Student: The target is a DUF3263 domain-containing protein from Gordonia: MTVHQLRPNNERRNLPADNQTTPLDFLAQWYRHGGGSDQEIFETFGITSREYFSHILETLDDEHSDFSVATVAAIRSVARRRLWLAS

The starting binder is a nanobody: QVQLVESGGGLVQPGGSLRLSCAASGSGILVLSMGWYRQAPGEQRESVASMDNKGTTDYADSVKGRFTISRDNAKNTVALQMNSLKPEDTAVYYCHAGLFYGSRRVDYWGQGTQVTVSS

Folding the sequences together gives this model.
Amino acid sequence: MTVHQLRPNNERRNLPADNQTTPLDFLAQWYRHGGGSDQEIFETFGITSREYFSHILETLDDEHSDFSVATVAAIRSVARRRLWLAS
Amino acid sequence: QVQLVESGGGLVQPGGSLRLSCAASGSGILVLSMGWYRQAPGEQRESVASMDNKGTTDYADSVKGRFTISRDNAKNTVALQMNSLKPEDTAVYYCHAGLFYGSRRVDYWGQGTQVTVSS
Repeated sequence: MTVHQLRPNNERRNLPADNQTTPLDFLAQWYRHGGGSDQEIFETFGITSREYFSHILETLDDEHSDFSVATVAAIRSVARRRLWLAS
Repeated sequence: QVQLVESGGGLVQPGGSLRLSCAASGSGILVLSMGWYRQAPGEQRESVASMDNKGTTDYADSVKGRFTISRDNAKNTVALQMNSLKPEDTAVYYCHAGLFYGSRRVDYWGQGTQVTVSS
């Protein structure tokens, strides 16, 4: 169980917006196109493709998703390929 | 489990300096931004400084030119160098991180560290 505290009083200053796409939802939009470019990942999350796709694989290993088994398999395949290419 | 661990507070004379530091730890986290908030007794918590992954900073007007935020993104750490401290800087300072924990967008806060500026 994860416990966290939320104490909002200046929530919009350099904080991610509440409606920001999640890492998994971003890849759900882009997996058919190879997972999004390095630039698109950086513009969206401010991180490298290596960091992004590593996070995706950890997320898929650690939690259930609402996506179909086939979609999850495709997303995992794209993430693994992108990490291999970045190695 | 996600934890934010702060250090570096204390008592200092006016004009002095302190350096606060904070590390975010936990598996499965993707930290997007880190920063510092402060709260003095009887006051609302206010943003002091923040920095996103692209290095974009935002400072409260009252601290510009005196405080400098820095991050080490590989270690998920943030520091606040506080120079030319004034009695009105006295407050509990809280580390903040905006992050994804797996698929969940979450804001985490440290326990707070006291900074007291007094002669």

Numbering sequentially along each chain, how does it sit?

Tutor: Its CDR1 residue Leu30 rests against target Ile47 and His55. In CDR2, Asn53 and Lys54 meet the target's Phe42 to Gly46 stretch, and Asp58 pairs with target Arg13. In CDR3, Phe100 lies against target Gln20, Thr22, Pro23 and Phe45, while Gly102 and Ser103 hydrogen-bond to target His55 and Glu63. All structures and outcomes here are predicted, not measured.

Student: Is tyrosine in place of Lys54 favourable for binding?

Tutor: Yes, it is predicted to be favourable, and becomes the baseline. Lysine hydrogen-bonds to the backbone of target Glu43, while the tyrosine also bonds to the Phe42 and Gly46 backbones. Its ring and hydroxyl seem to suit this helix end, though the binder shifts and loses contacts with target Asn14, Leu15 and Pro16.

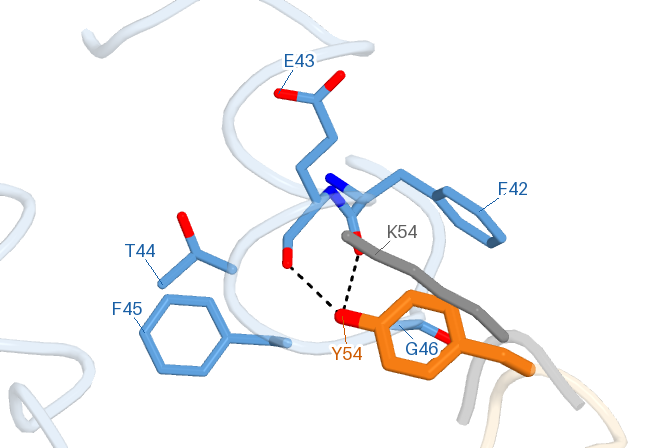
Tyrosine in place of Lys54 beside target Phe42 to Gly46, with the old side chain gray, the new orange and target residues blue. Throughout, dashed lines are the polar contacts of just the one model drawn; the text goes by what most predictions agree on, which may be fewer bonds.

Student: What does glycine in place of Asn53 do to affinity?

Tutor: It sharply lowers predicted affinity. Asparagine bonds to the target's Phe45 backbone and touches Gly46. Glycine has no amide side chain to offer and may loosen CDR2, but no reliable pose emerges to confirm that.

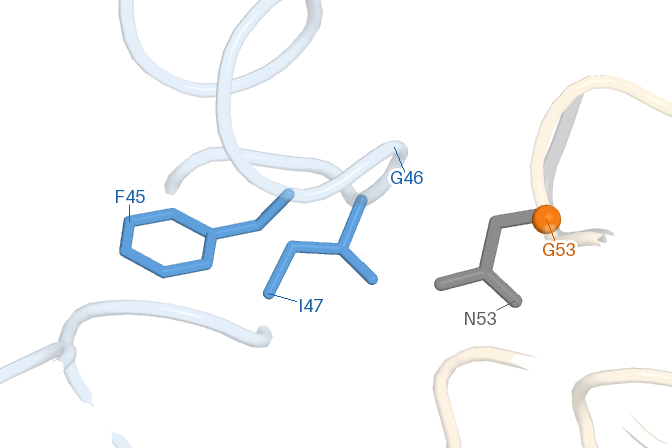
Glycine in place of Asn53, overlaid on the baseline pose near target Phe45, Gly46 and Ile47.

Student: How would you classify leucine in place of Gly28 with glutamine in place of Leu30?

Tutor: Predicted binding is greatly decreased, with no convincing placement. Gly28 only grazes target His55 and Glu58, while Leu30 contacts Ile47 and His55. Crowding at 28 or polarity at 30 could be responsible.

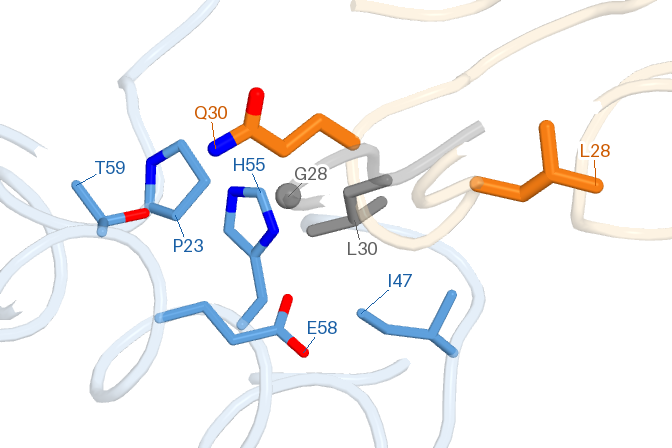
Leucine in place of Gly28 and glutamine in place of Leu30, overlaid on the baseline pose near target Ile47, His55 and Glu58.

Student: Does binding survive tyrosine in place of Ser103 with glutamate in place of CDR3's Val106?

Tutor: No, it weakens in the model. Serine's hydrogen bonds to target Glu63 give way to tyrosine resting on Leu24, and the shifted pose adds a bond from binder Ser27 to target Glu58. Neither residue at 106 makes steady contact, so I suspect 103, though this step cannot separate them.

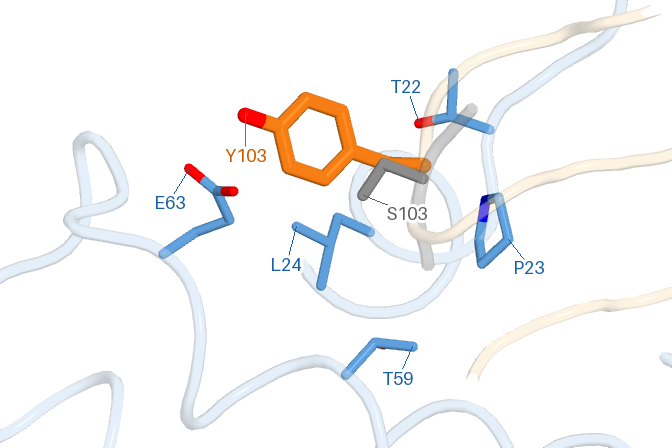
Tyrosine in place of Ser103 near target Leu24, Thr59 and Glu63.

Student: Is binding gained or reduced with alanine in place of Gly28?

Tutor: Gained, by prediction, so alanine joins Tyr54 in the baseline. Where glycine hardly reaches, alanine nestles against target Glu58 and bonds to it through its backbone. As the pose adjusts, binder Ser27 bonds to target Asp62 and binder Leu30 reaches target Pro23. One methyl group may settle CDR1 against the helix.

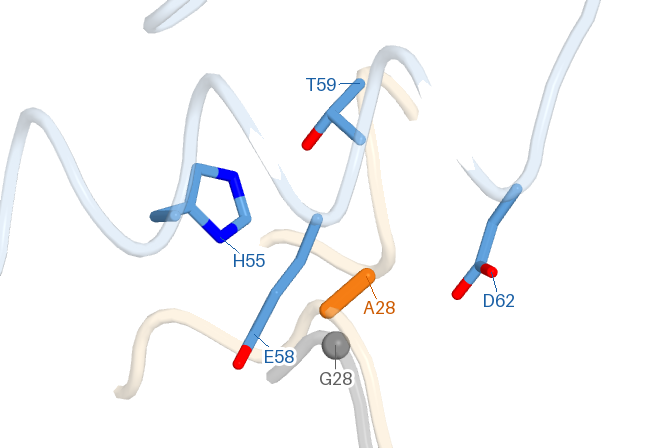
Alanine in place of Gly28 near target His55, Glu58 and Asp62.

Student: What would you expect from glycine in place of Ala28 with asparagine in place of CDR3's Gly98?

Tutor: Probably weaker binding. The backbone bond to target Glu58 remains, but the packing there goes, along with the new Ser27 and Leu30 contacts. That fits a role for the methyl, although Asn98, which has no steady target contact, may contribute too.

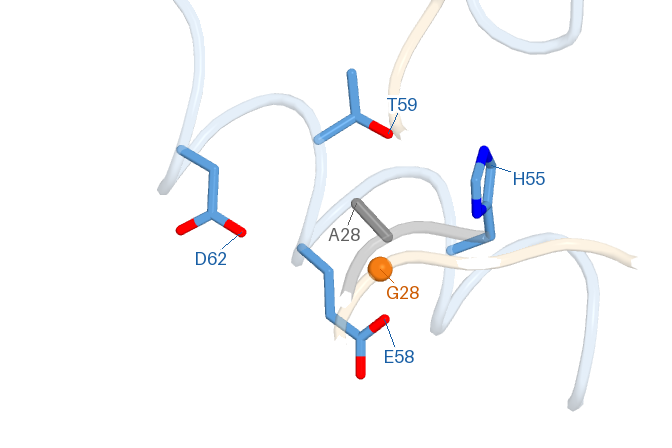
Glycine in place of Ala28 near target His55, Glu58 and Asp62.

Student: Is valine in place of CDR1's Ser33 favourable?

Tutor: It is predicted to be neutral, so serine stays. In this baseline serine has no steady partner. Valine touches target Asn14 in a shifted pose, but an added contact need not bring a benefit.

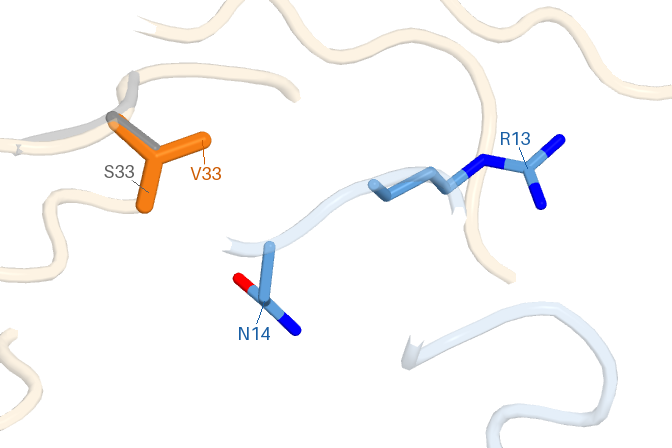
Valine in place of Ser33 near target Arg13 and Asn14, with the old binder overlaid on the new pose.

Student: What do arginine in place of Gly102 and threonine in place of Ser103 do to affinity?

Tutor: They lower computed affinity. Arginine keeps the backbone bond to target His55 and adds a salt bridge to Asp62. However, threonine touches target Leu24 instead of bonding to Glu63, and binder Phe100 slips off target Phe45. The salt bridge apparently fails to cover those losses.

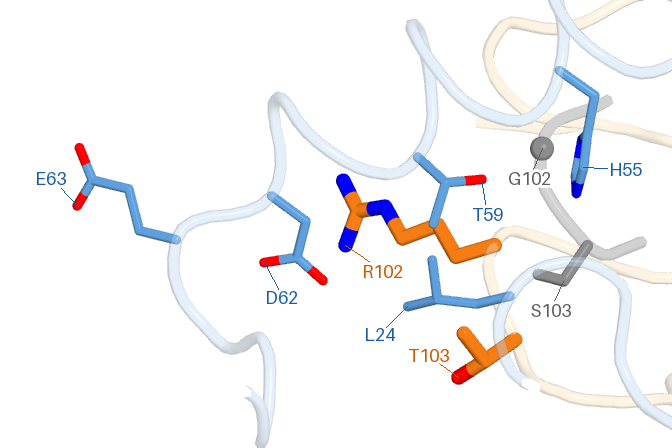
Arginine in place of Gly102 and threonine in place of Ser103 near target Leu24, His55, Asp62 and Glu63.

Student: How would you classify phenylalanine in place of Leu30?

Tutor: Modelled binding is sharply decreased, and no trustworthy pose is found. Leucine fits among target Pro23, Ile47 and His55. Phenylalanine is also hydrophobic, so its larger, flat ring is the likely problem.

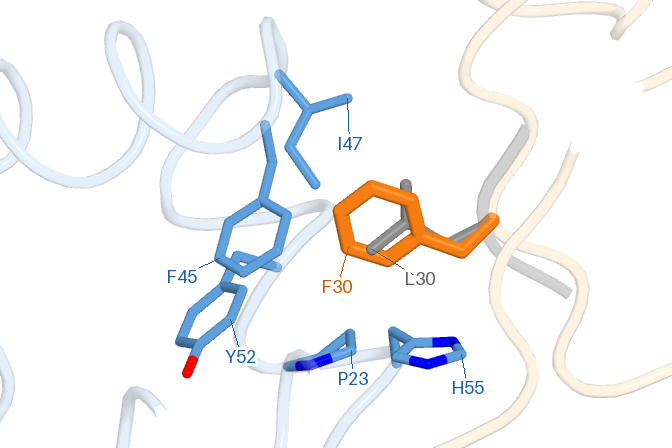
Phenylalanine in place of Leu30, overlaid on the baseline pose near target Pro23, Ile47 and His55.

Student: Does binding survive tyrosine in place of Ser103 alone?

Tutor: No, it is predicted to weaken greatly. The ring touches target Leu24, Thr59, Glu63 and Ser65, but the Glu63 hydrogen bonds vanish, the pose moves, and binder Leu30 leaves target Pro23. Broader packing seems a poor substitute for serine's compact bonding.

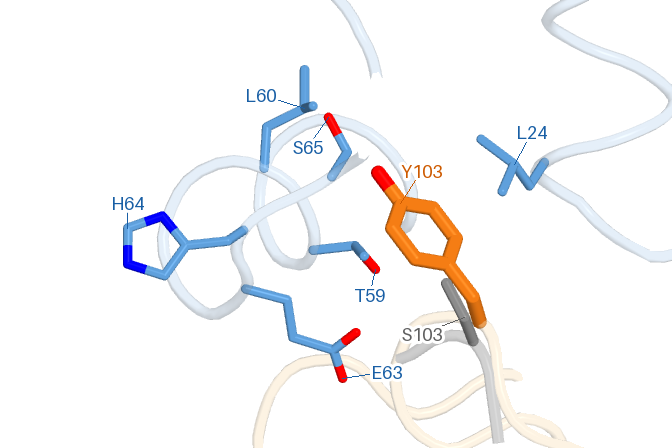
Tyrosine in place of Ser103 near target Leu24, Thr59, Glu63 and Ser65, with the old binder overlaid on the new pose.

Student: Is binding gained or reduced with lysine in place of Tyr54 and tryptophan in place of Phe100?

Tutor: Much reduced, by prediction. Tyrosine's bonds to the target backbone dwindle to lysine brushing Glu43. Tryptophan keeps target Thr22 and Pro23 but loses Phe45 as the pose shifts. Lysine already ranks below tyrosine, so tryptophan's share is uncertain.

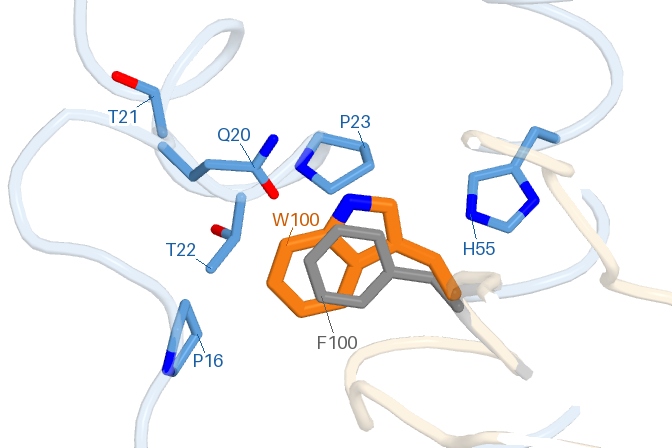
Tryptophan in place of Phe100 near target Thr22 and Pro23, with the old binder overlaid on the new pose.

Student: What would you expect from methionine in place of Tyr54 with isoleucine in place of Ser103?

Tutor: Probably far weaker binding, with no dependable pose. Both mutations remove a hydroxyl, one beside the target's Phe42 to Gly46 backbone and one beside Glu63. Either loss could matter.

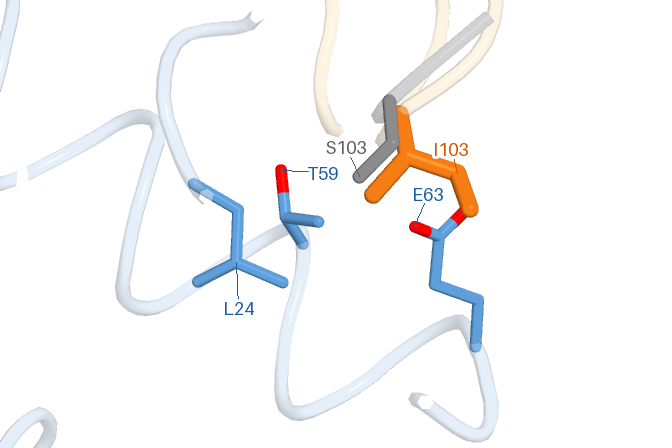
Isoleucine in place of Ser103, overlaid on the baseline pose near target Leu24, Thr59 and Glu63.

Student: Is alanine in place of Ser27 with arginine in place of Asn53 favourable?

Tutor: No, it is predicted to be strongly unfavourable, and the binder's placement becomes uncertain. Alanine cannot supply serine's side-chain bond to target Asp62, and arginine may be too long for asparagine's spot at target Phe45 and Gly46. The two effects cannot be separated.

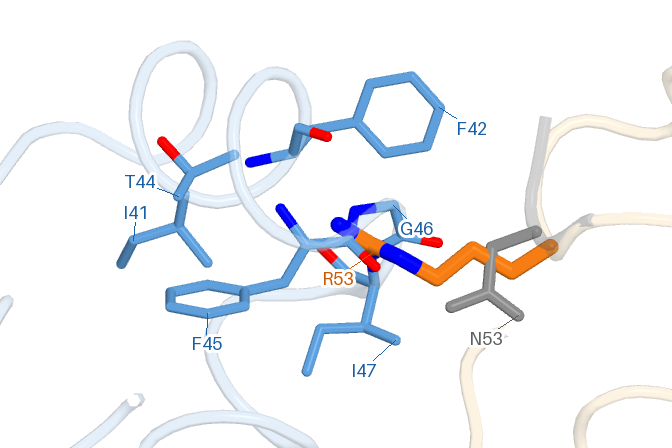
Arginine in place of Asn53, overlaid on the baseline pose near target Phe45 and Gly46.

Student: What do glutamine in place of Asn53 and threonine in place of Ser103 do to affinity?

Tutor: They lower expected affinity considerably. Threonine keeps the bonds to target Glu63 this time and touches Leu24. Glutamine still touches target Gly46 but loses the Phe45 backbone bond, while binder Tyr54 loses its bonds to Phe42 and Gly46. That suggests, without proving, that the longer amide disturbs CDR2.

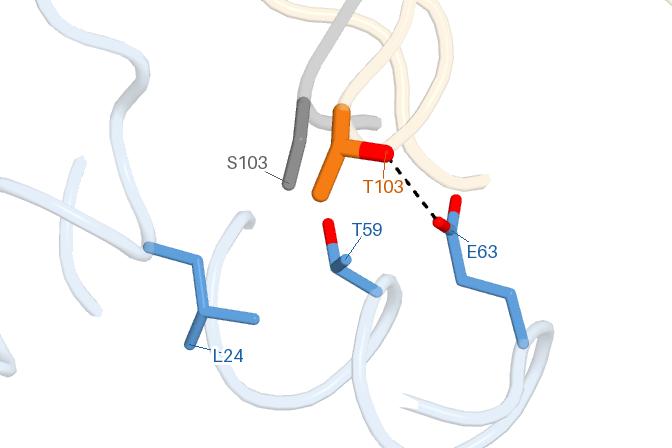
Threonine in place of Ser103 near target Leu24, Thr59 and Glu63.

Student: How would you classify asparagine in place of CDR2's Thr56 with aspartate in place of Gly98?

Tutor: Predicted binding is increased, and both enter the baseline. Neither old residue has a steady contact, whereas Asn56 meets target Asn14 and Asp98 just brushes Pro16. In the shifted pose, binder Ala28 gains a backbone bond to target His55, and binder Arg105 bonds to the target's Ala17 backbone. The benefit may be indirect, and neither mutation can be credited alone.

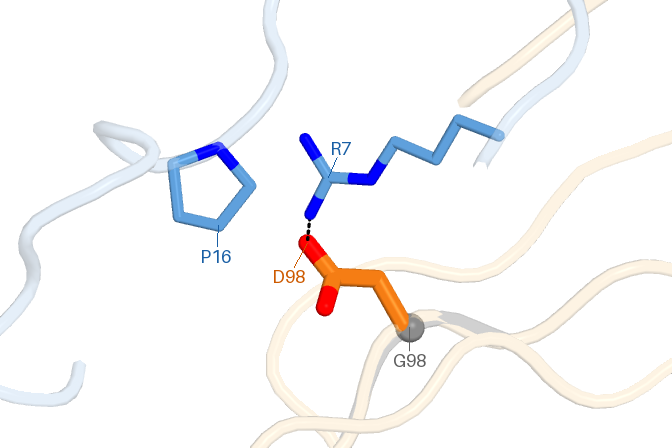
Aspartate in place of Gly98 near target Arg7 and Pro16, with the old binder overlaid on the new pose.

Student: Does binding survive tyrosine in place of Leu30?

Tutor: No, it weakens severely in the model, leaving no credible pose. Leucine now sits among target Pro23, Phe45, Ile47 and His55. As with phenylalanine, an aromatic ring probably fits that hollow poorly.

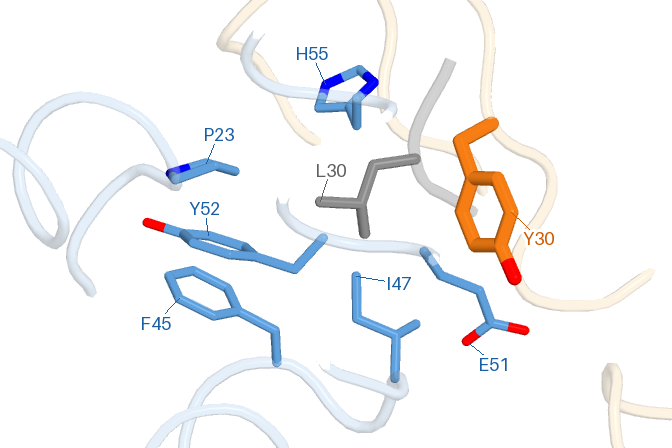
Tyrosine in place of Leu30 near target Pro23, Phe45, Ile47 and His55.

Student: Which design is best overall?

Tutor: The one carrying Ala28, Tyr54, Asn56 and Asp98, with a confidently modelled interface and far better predicted binding than the start: QVQLVESGGGLVQPGGSLRLSCAASGSAILVLSMGWYRQAPGEQRESVASMDNYGNTDYADSVKGRFTISRDNAKNTVALQMNSLKPEDTAVYYCHADLFYGSRRVDYWGQGTQVTVSS

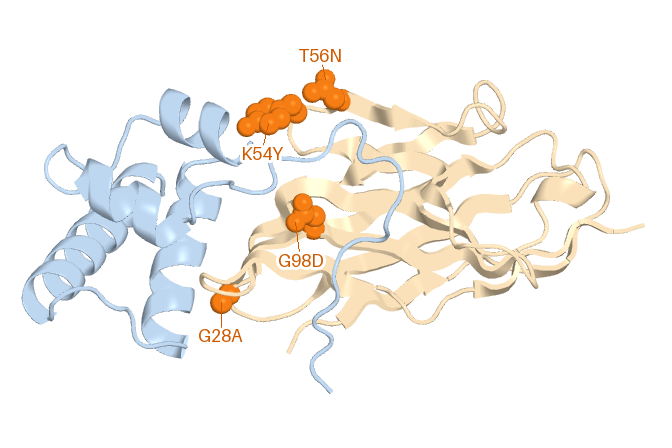
The whole final complex, target pale blue and binder pale orange, with side chains that differ from the start as orange spheres.

Student: What does this target want from a binder?

Tutor: The predictions favour leucine at binder position 30, in the target's Pro23, Phe45, Ile47 and His55 hollow, and a small alanine at 28 against Glu58. They favour Asn53 and Tyr54 bonding to the target backbone from Phe42 to Gly46, and Ser103 bonding to Glu63. Asn56 and Asp98 are supported only as a pair.

Further contacts come from binder Ser27 to target Asp62, binder Asp58 to target Arg13, and binder Phe100 to target Thr22 and Pro23, though no step tests them alone. The predictions argue against aromatic rings at 30, glycine at 53 and tyrosine at 103. Less firmly, they also discourage longer side chains at 53 and trading these hydrogen bonds for bulk.